Client: A helical tryptophan sits beside a pair of strand tyrosines at this site. The target is an extracellular membrane protein with a CFEM domain, from sordariomyceta, or possibly one domain of it.

Target: MKFLFVLLLTASTAYGCGDNAYRCKHPDKSVNDMWKVTHRICDELKEDDCYCSHWAEYYCDPSGDNINEFKRRCNNEGENWYWSEC

Starting minibinder: MMSLEEFKQLAIKTQMEKMGKDEEYSKKFAEDHAFLFEAMYEYLKENPEVSPEEFLAQFFTNMIKGINPPPEVLEKHKKKMEEAAEQ

This is the structural model for those sequences.
Amino acid sequence: MKFLFVLLLTASTAYGCGDNAYRCKHPDKSVNDMWKVTHRICDELKEDDCYCSHWAEYYCDPSGDNINEFKRRCNNEGENWYWSEC
Amino acid sequence: MMSLEEFKQLAIKTQMEKMGKDEEYSKKFAEDHAFLFEAMYEYLKENPEVSPEEFLAQFFTNMIKGINPPPEVLEKHKKKMEEAAEQ
């Protein structure tokens, strides 16, 4: 009886951010505190997260009109909050 | 296997070598991303055939190229961030 082979095509792909991935930043917050804001807004917009290898952080991968909405919510989170791209 | 502190020092050195960052930047990166390096350390303990030196060299080279670390590392990293956020 032969091994049932499994499709292995996805092992090295998939979690990377594309061209339109963003996070919320604040100069005085920890990486985890900034991620909490990014994650919350991304989840509220029902968008997927992705991993940005260039910055070693989880970003939001919004689509369509949610791109500008994500950016707006980052900027409006509070004083000194802003959006940044992967 | 080396200690976590030794692993973090190796990571600082490796970032300087592979990405051309200075020591101040590399130390701050290691501090800011402590959960990531803790996740890597746990992965390496579970995979003792993987050289920490080679893993870190590949990690920082892959950062330049936009290539993700192993999914197991990413899963451990995200779990650590989530656990910290619940406190």

How do they meet?

Consultant: Every structure and outcome here is predicted, with no binding measurements involved. Binder helix 5 lies against that tryptophan, W35, and the target's tyrosines Y51 and Y58. Other binder segments meet the target loop from S53 to W55. Each variant is built on the best design so far, the template, and compared with it.

Client: Binder L74 touches target Y51 and makes a backbone hydrogen bond to Y58, while binder M81 rests on target W35. Quick sanity check on L74W with M81F: gain, loss, or wash?

Consultant: A large predicted loss, with no reliable placement of the binder. The rings may be too bulky, but neither mutation can be blamed alone.

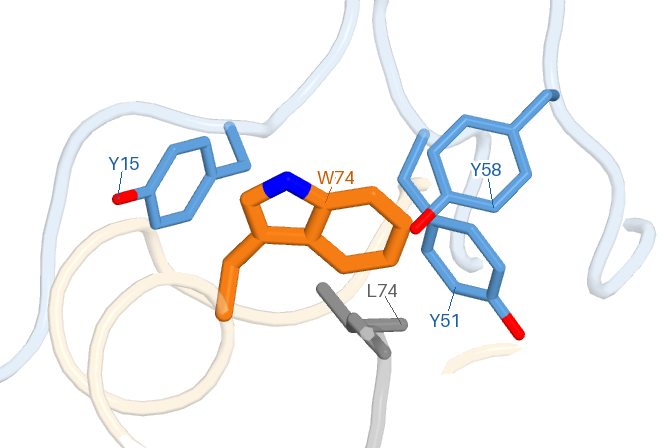
L74W near target Y15, Y51 and Y58, with the old side chain gray, the new one orange and target residues blue. Here and below, any dashes link polar atoms that lie close in one sampled model; the discussion ignores those that don't recur across predictions.

Client: Binder D32, in helix 2, touches target V31. So if I introduce D32W, does binding go down?

Consultant: Yes, it is predicted to drop. Tryptophan still reaches only V31, so its bulk seems to buy little. Binder H33 gains a hydrogen bond to target W55's backbone, while binder N68 loses its backbone bond to target S53.

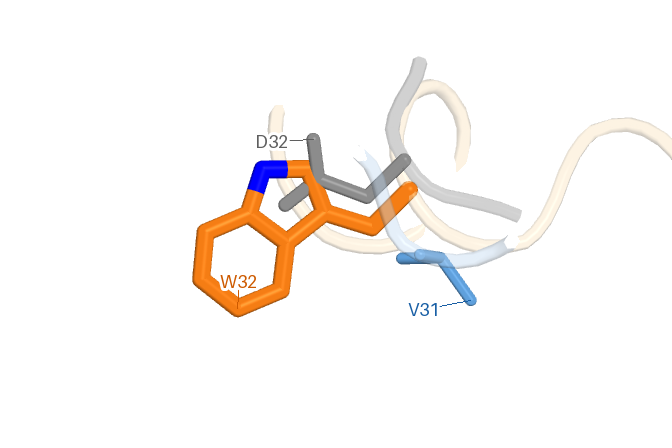
D32W beside target V31.

Client: Binder loop residue P69 sits on target Y51, and P71 in helix 5 grazes target Y15. Do P69L and P71M make the association less stable?

Consultant: Yes, far less stable in the prediction, with no dependable docking arrangement. Prolines restrict the backbone, so replacing both may loosen the approach to helix 5.

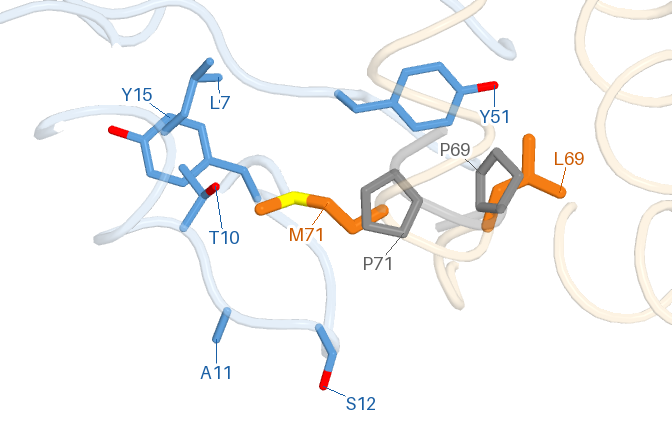
P69L and P71M, with target residues including Y15 and Y51.

Client: Binder E82, in helix 5, lies against target W35. Following E82M, how does binding compare with the template?

Consultant: It is predicted to be comparable. Methionine touches target W35 and H39, but binder M63 and N68 lose hydrogen bonds to the target loop, perhaps cancelling the benefit. The template stays.

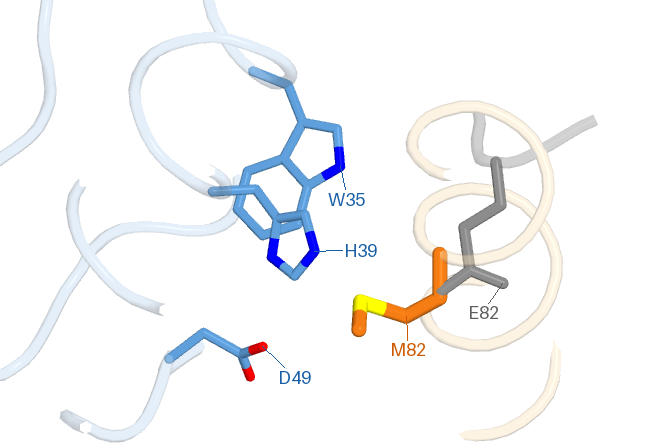
E82M with target W35, H39 and D49.

Client: Binder I64, in helix 4, brushes target H54, as binder P71 does target Y15. I64L with P71E: gain, loss, or wash?

Consultant: A predicted wash. The glutamate settles against Y15, while binder M63 loses its backbone bond to H54, possibly an even trade.

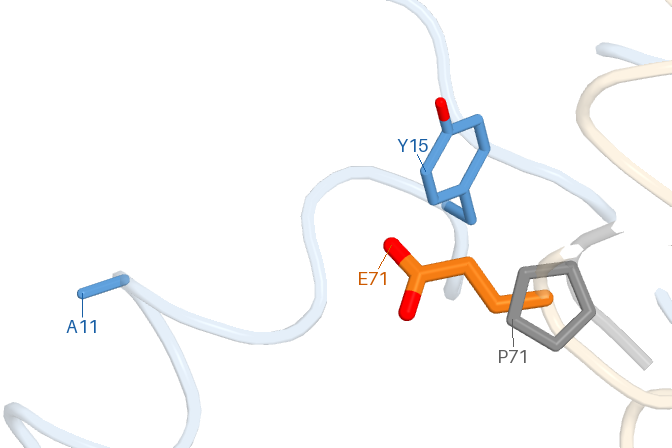
P71E near target A11 and Y15.

Client: Binder H77, in helix 5, only skims target Y51, A56 and Y58. If I introduce H77L, does binding go down?

Consultant: No, predicted binding goes up, and this becomes the template. Leucine nestles against both tyrosines, whose rings probably suit a nonpolar side chain better than histidine. Binder N68 also trades its backbone bond to target S53 for a hydrogen bond to target Y15's backbone.

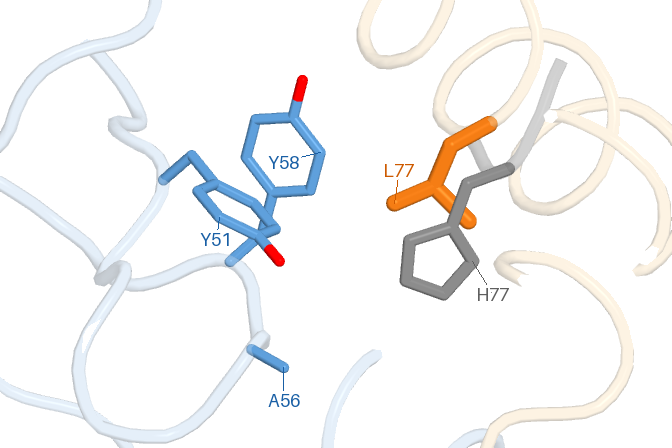
H77L with target Y51, A56 and Y58.

Client: In this template, binder E82 hardly reaches target W35. Does E82M make the association less stable here?

Consultant: No, computed stability is about the same, so it isn't kept. Methionine meets target H39, but binder N68 loses its bond to target Y15, which may offset that.

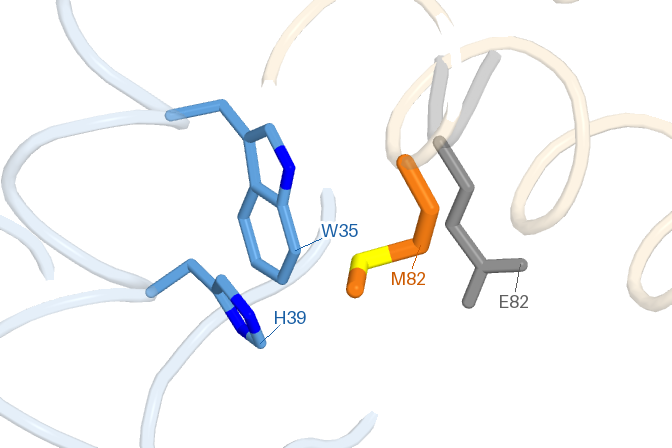
E82M near target W35 and H39.

Client: Binder K45, in helix 3, has no lasting target contact. How does K45V compare with the template?

Consultant: It is expected to bind comparably. Valine doesn't engage the target either, which probably explains the indifference.

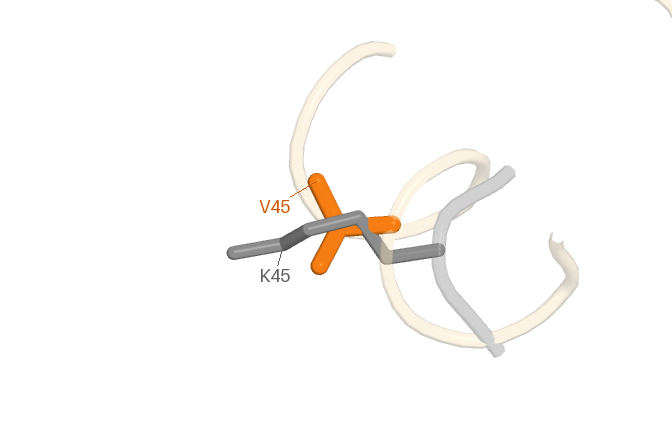
K45V, with no target residue near enough to draw.

Client: Binder E75 is on helix 5 but has no regular partner on the target. Quick check on E75K: gain, loss, or wash?

Consultant: A wash, as modelled. Lysine finds no partner either, so charge here seems to matter little.

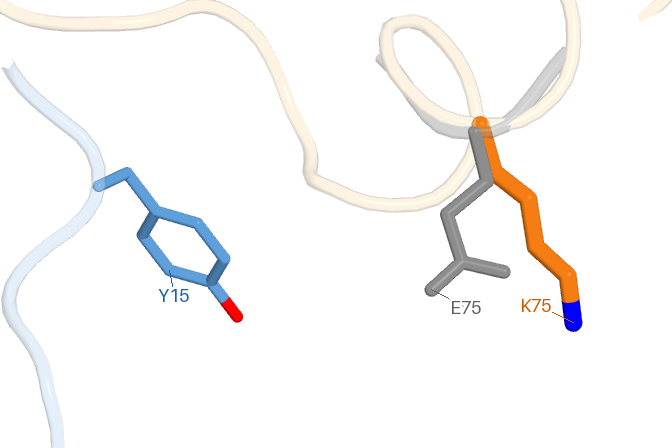
E75K with target Y15.

Client: Binder M63, in helix 4, touches target A56 and makes a backbone bond to H54. Binder loop residue N68 touches target Y51 and hydrogen-bonds to S53 and Y15's backbone. With M63N and N68Y, does binding go down?

Consultant: Yes, predicted binding drops sharply. The new asparagine loses steady contact, and the tyrosine lies against target G16, Y51 and S53 without the old hydrogen bonds. The binder shifts, picking up target L4 and F5. Losing anchors around the loop may let it slide, though this variant cannot separate the mutations.

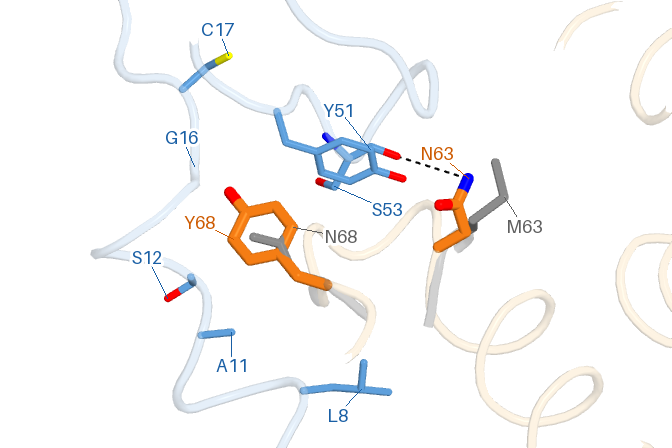
M63N and N68Y, with target residues including G16, Y51 and S53.

Client: Binder L36, in helix 3, lightly touches target Y51 and A56. Does L36V make the association less stable?

Consultant: Yes, it is computed to be less stable. Valine keeps those faint contacts, but others go, including binder F29 against target A56. Leucine may support neighbouring side chains better than valine, which is shorter and less suited to helices.

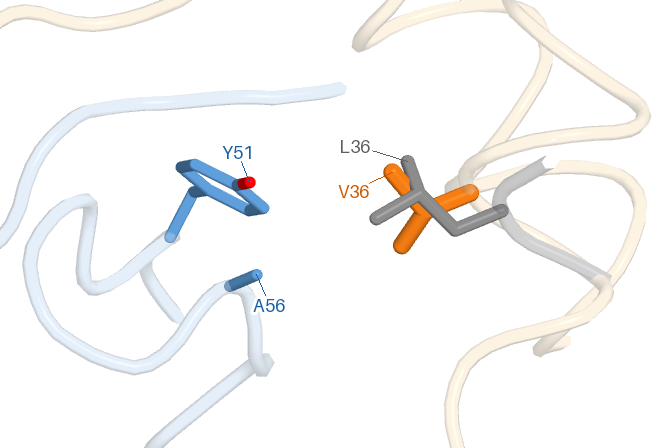
L36V near target Y51 and A56.

Client: Binder M63 meets target H54 and A56, and binder M81 lies on target W35 and Y58. Following M63L and M81Y, how does the binder compare?

Consultant: It is predicted to bind far worse than the template. Tyrosine keeps both aromatic partners, but leucine only grazes the loop and lacks the backbone bond to H54. That points toward position 63, without clearing M81Y.

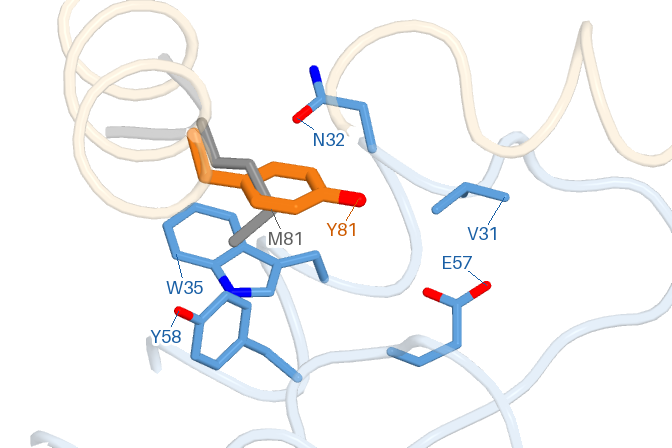
M81Y, with target residues including W35 and Y58.

Client: Binder E82 skims target W35, and A85, further along helix 5, touches target W35 and K36. E82M with A85I: gain, loss, or wash?

Consultant: A predicted gain, and both mutations join the template. Methionine meets target H39, while isoleucine spans W35, K36 and H39. Since E82M alone makes little difference, isoleucine probably supplies the gain by covering more of the target helix. Whether it needs methionine beside it is untested.

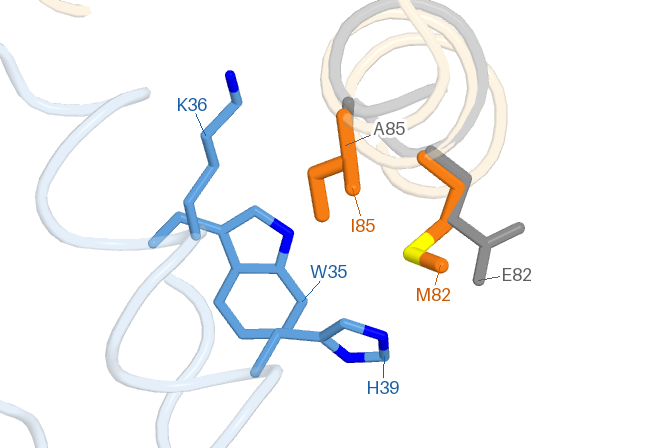
E82M and A85I with target W35, K36 and H39.

Client: Binder M63 now rests on target W55 and A56, keeping its backbone bond to H54. If I introduce M63N alone, does binding go down?

Consultant: Yes, steeply, in the prediction. Asparagine hydrogen-bonds to target S53's backbone but gives up methionine's contacts. A short polar group apparently cannot replace a long nonpolar one here. The leucine variant hints that reach or shape matters too.

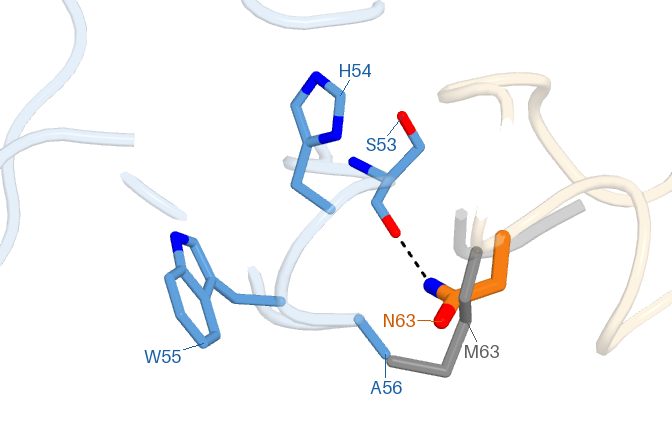
M63N with target S53, H54, W55 and A56.

Client: Binder L74 has its contact with target Y51 and its backbone bond to Y58. Does L74Y make the association less stable?

Consultant: Yes, the modelled association is much less stable. Tyrosine keeps the bond and touches target Y15, Y51 and Y58, yet binder F35 leaves target N32 and binder M63 loses its bond to target H54. A large ring may lever other regions away, consistent with the variant containing L74W. Extra local contact need not improve the whole interface.

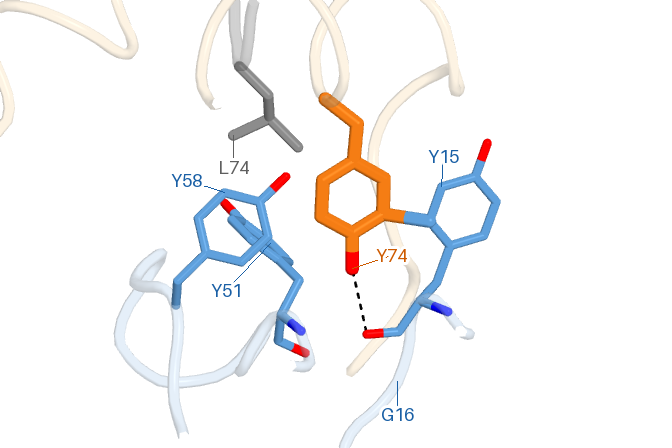
L74Y with target Y15, G16, Y51 and Y58.

Client: Binder F29, in helix 2, leans on target A56. Following F29W, how does binding compare?

Consultant: It is predicted to match the template, roughly, so phenylalanine stays. Tryptophan still meets A56, suggesting either ring can serve, although binder H33 loses its contact there and binder M63 its bond to target H54.

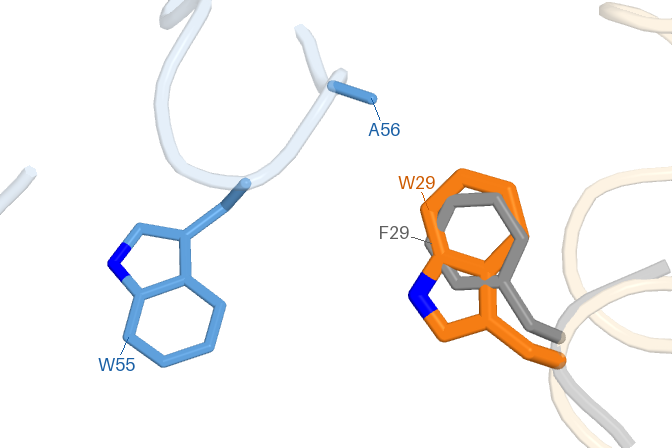
F29W beside target W55 and A56.

Client: Binder loop residue H33 touches target A56 and E57 and hydrogen-bonds to E57. H33I: gain, loss, or wash?

Consultant: A large computed loss, leaving no trustworthy bound structure. Isoleucine's side chain cannot hydrogen-bond to glutamate, so the mutation probably removes a polar anchor that helps position the binder.

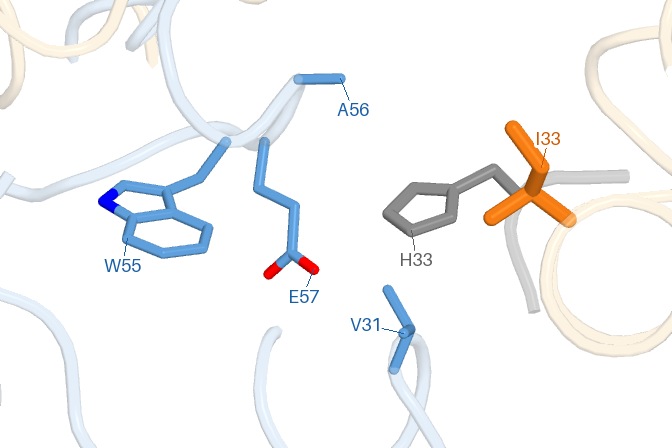
H33I overlaid on the template's pose, with target V31, W55, A56 and E57.

Client: Binder K65, in helix 4, just brushes target H54. If I introduce K65N, does binding go down?

Consultant: No, it is expected to hold steady, and the template stays. Asparagine only grazes target A14 and H54, so the position looks peripheral.

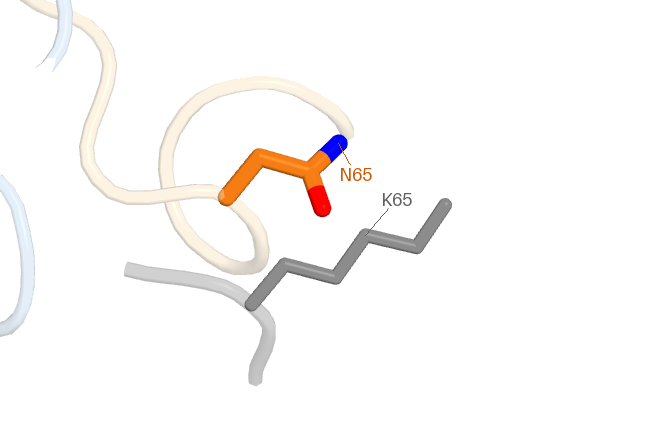
K65N, with no target residue close enough to show.

Client: Binder loop residue G66 makes a backbone bond to target S53. Binder K78, in helix 5, forms a salt bridge with target D49 and lies along Y58. Do G66T and K78Y make the association less stable?

Consultant: Yes, predicted stability falls a long way, and no convincing binding arrangement emerges. Tyrosine cannot supply lysine's charge, and threonine may resist a loop shape that glycine allows. Either or both could be responsible.

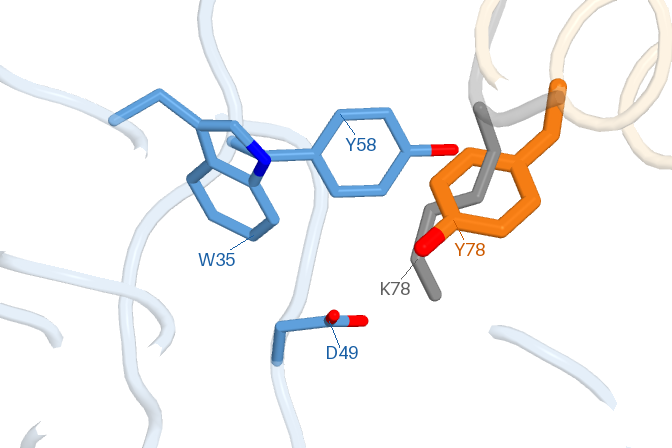
K78Y overlaid on the template's pose, with target W35, D49 and Y58.

Client: Which design comes out best overall?

Consultant: The one carrying H77L, E82M and A85I, which is predicted to bind far better than the start, with a confidently modelled interface.

Final design: MMSLEEFKQLAIKTQMEKMGKDEEYSKKFAEDHAFLFEAMYEYLKENPEVSPEEFLAQFFTNMIKGINPPPEVLEKLKKKMMEAIEQ

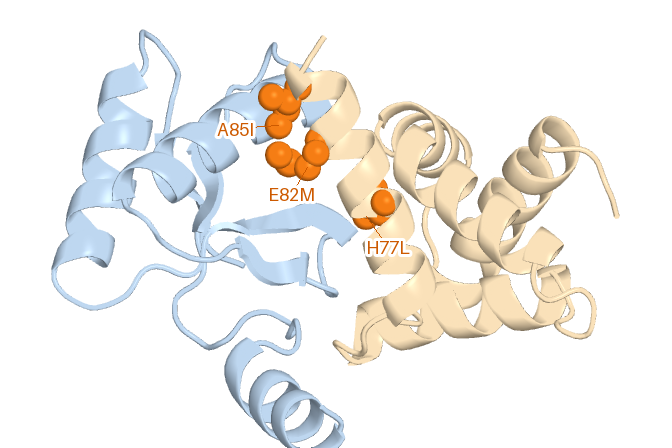
The final complex, with the target pale blue, the binder pale orange and the side chains changed by H77L, E82M and A85I as orange spheres.

Client: So what does this target want from a binder?

Consultant: The predictions favor a nonpolar, nonaromatic face on helix 5. Binder L74 and L77 meet target Y51 and Y58, binder M81 bridges target W35 and Y58, and binder I85 covers target W35, K36 and H39, with M82 alongside.

They also favor keeping the binder's anchors around that face: histidine at 33 for target E57, and a long, flexible methionine at 63 for target H54 to A56. Lysine at 78 for target D49 and the binder's loop residues G66, N68 and P69 look worth preserving, though that evidence comes from paired mutations. Binder positions 45, 65 and 75 tolerate the changes tried without benefiting.

On the binder, the predictions argue against large rings at 74 or 32, shortening L36, and replacing H33 or M63 with side chains of the opposite polarity.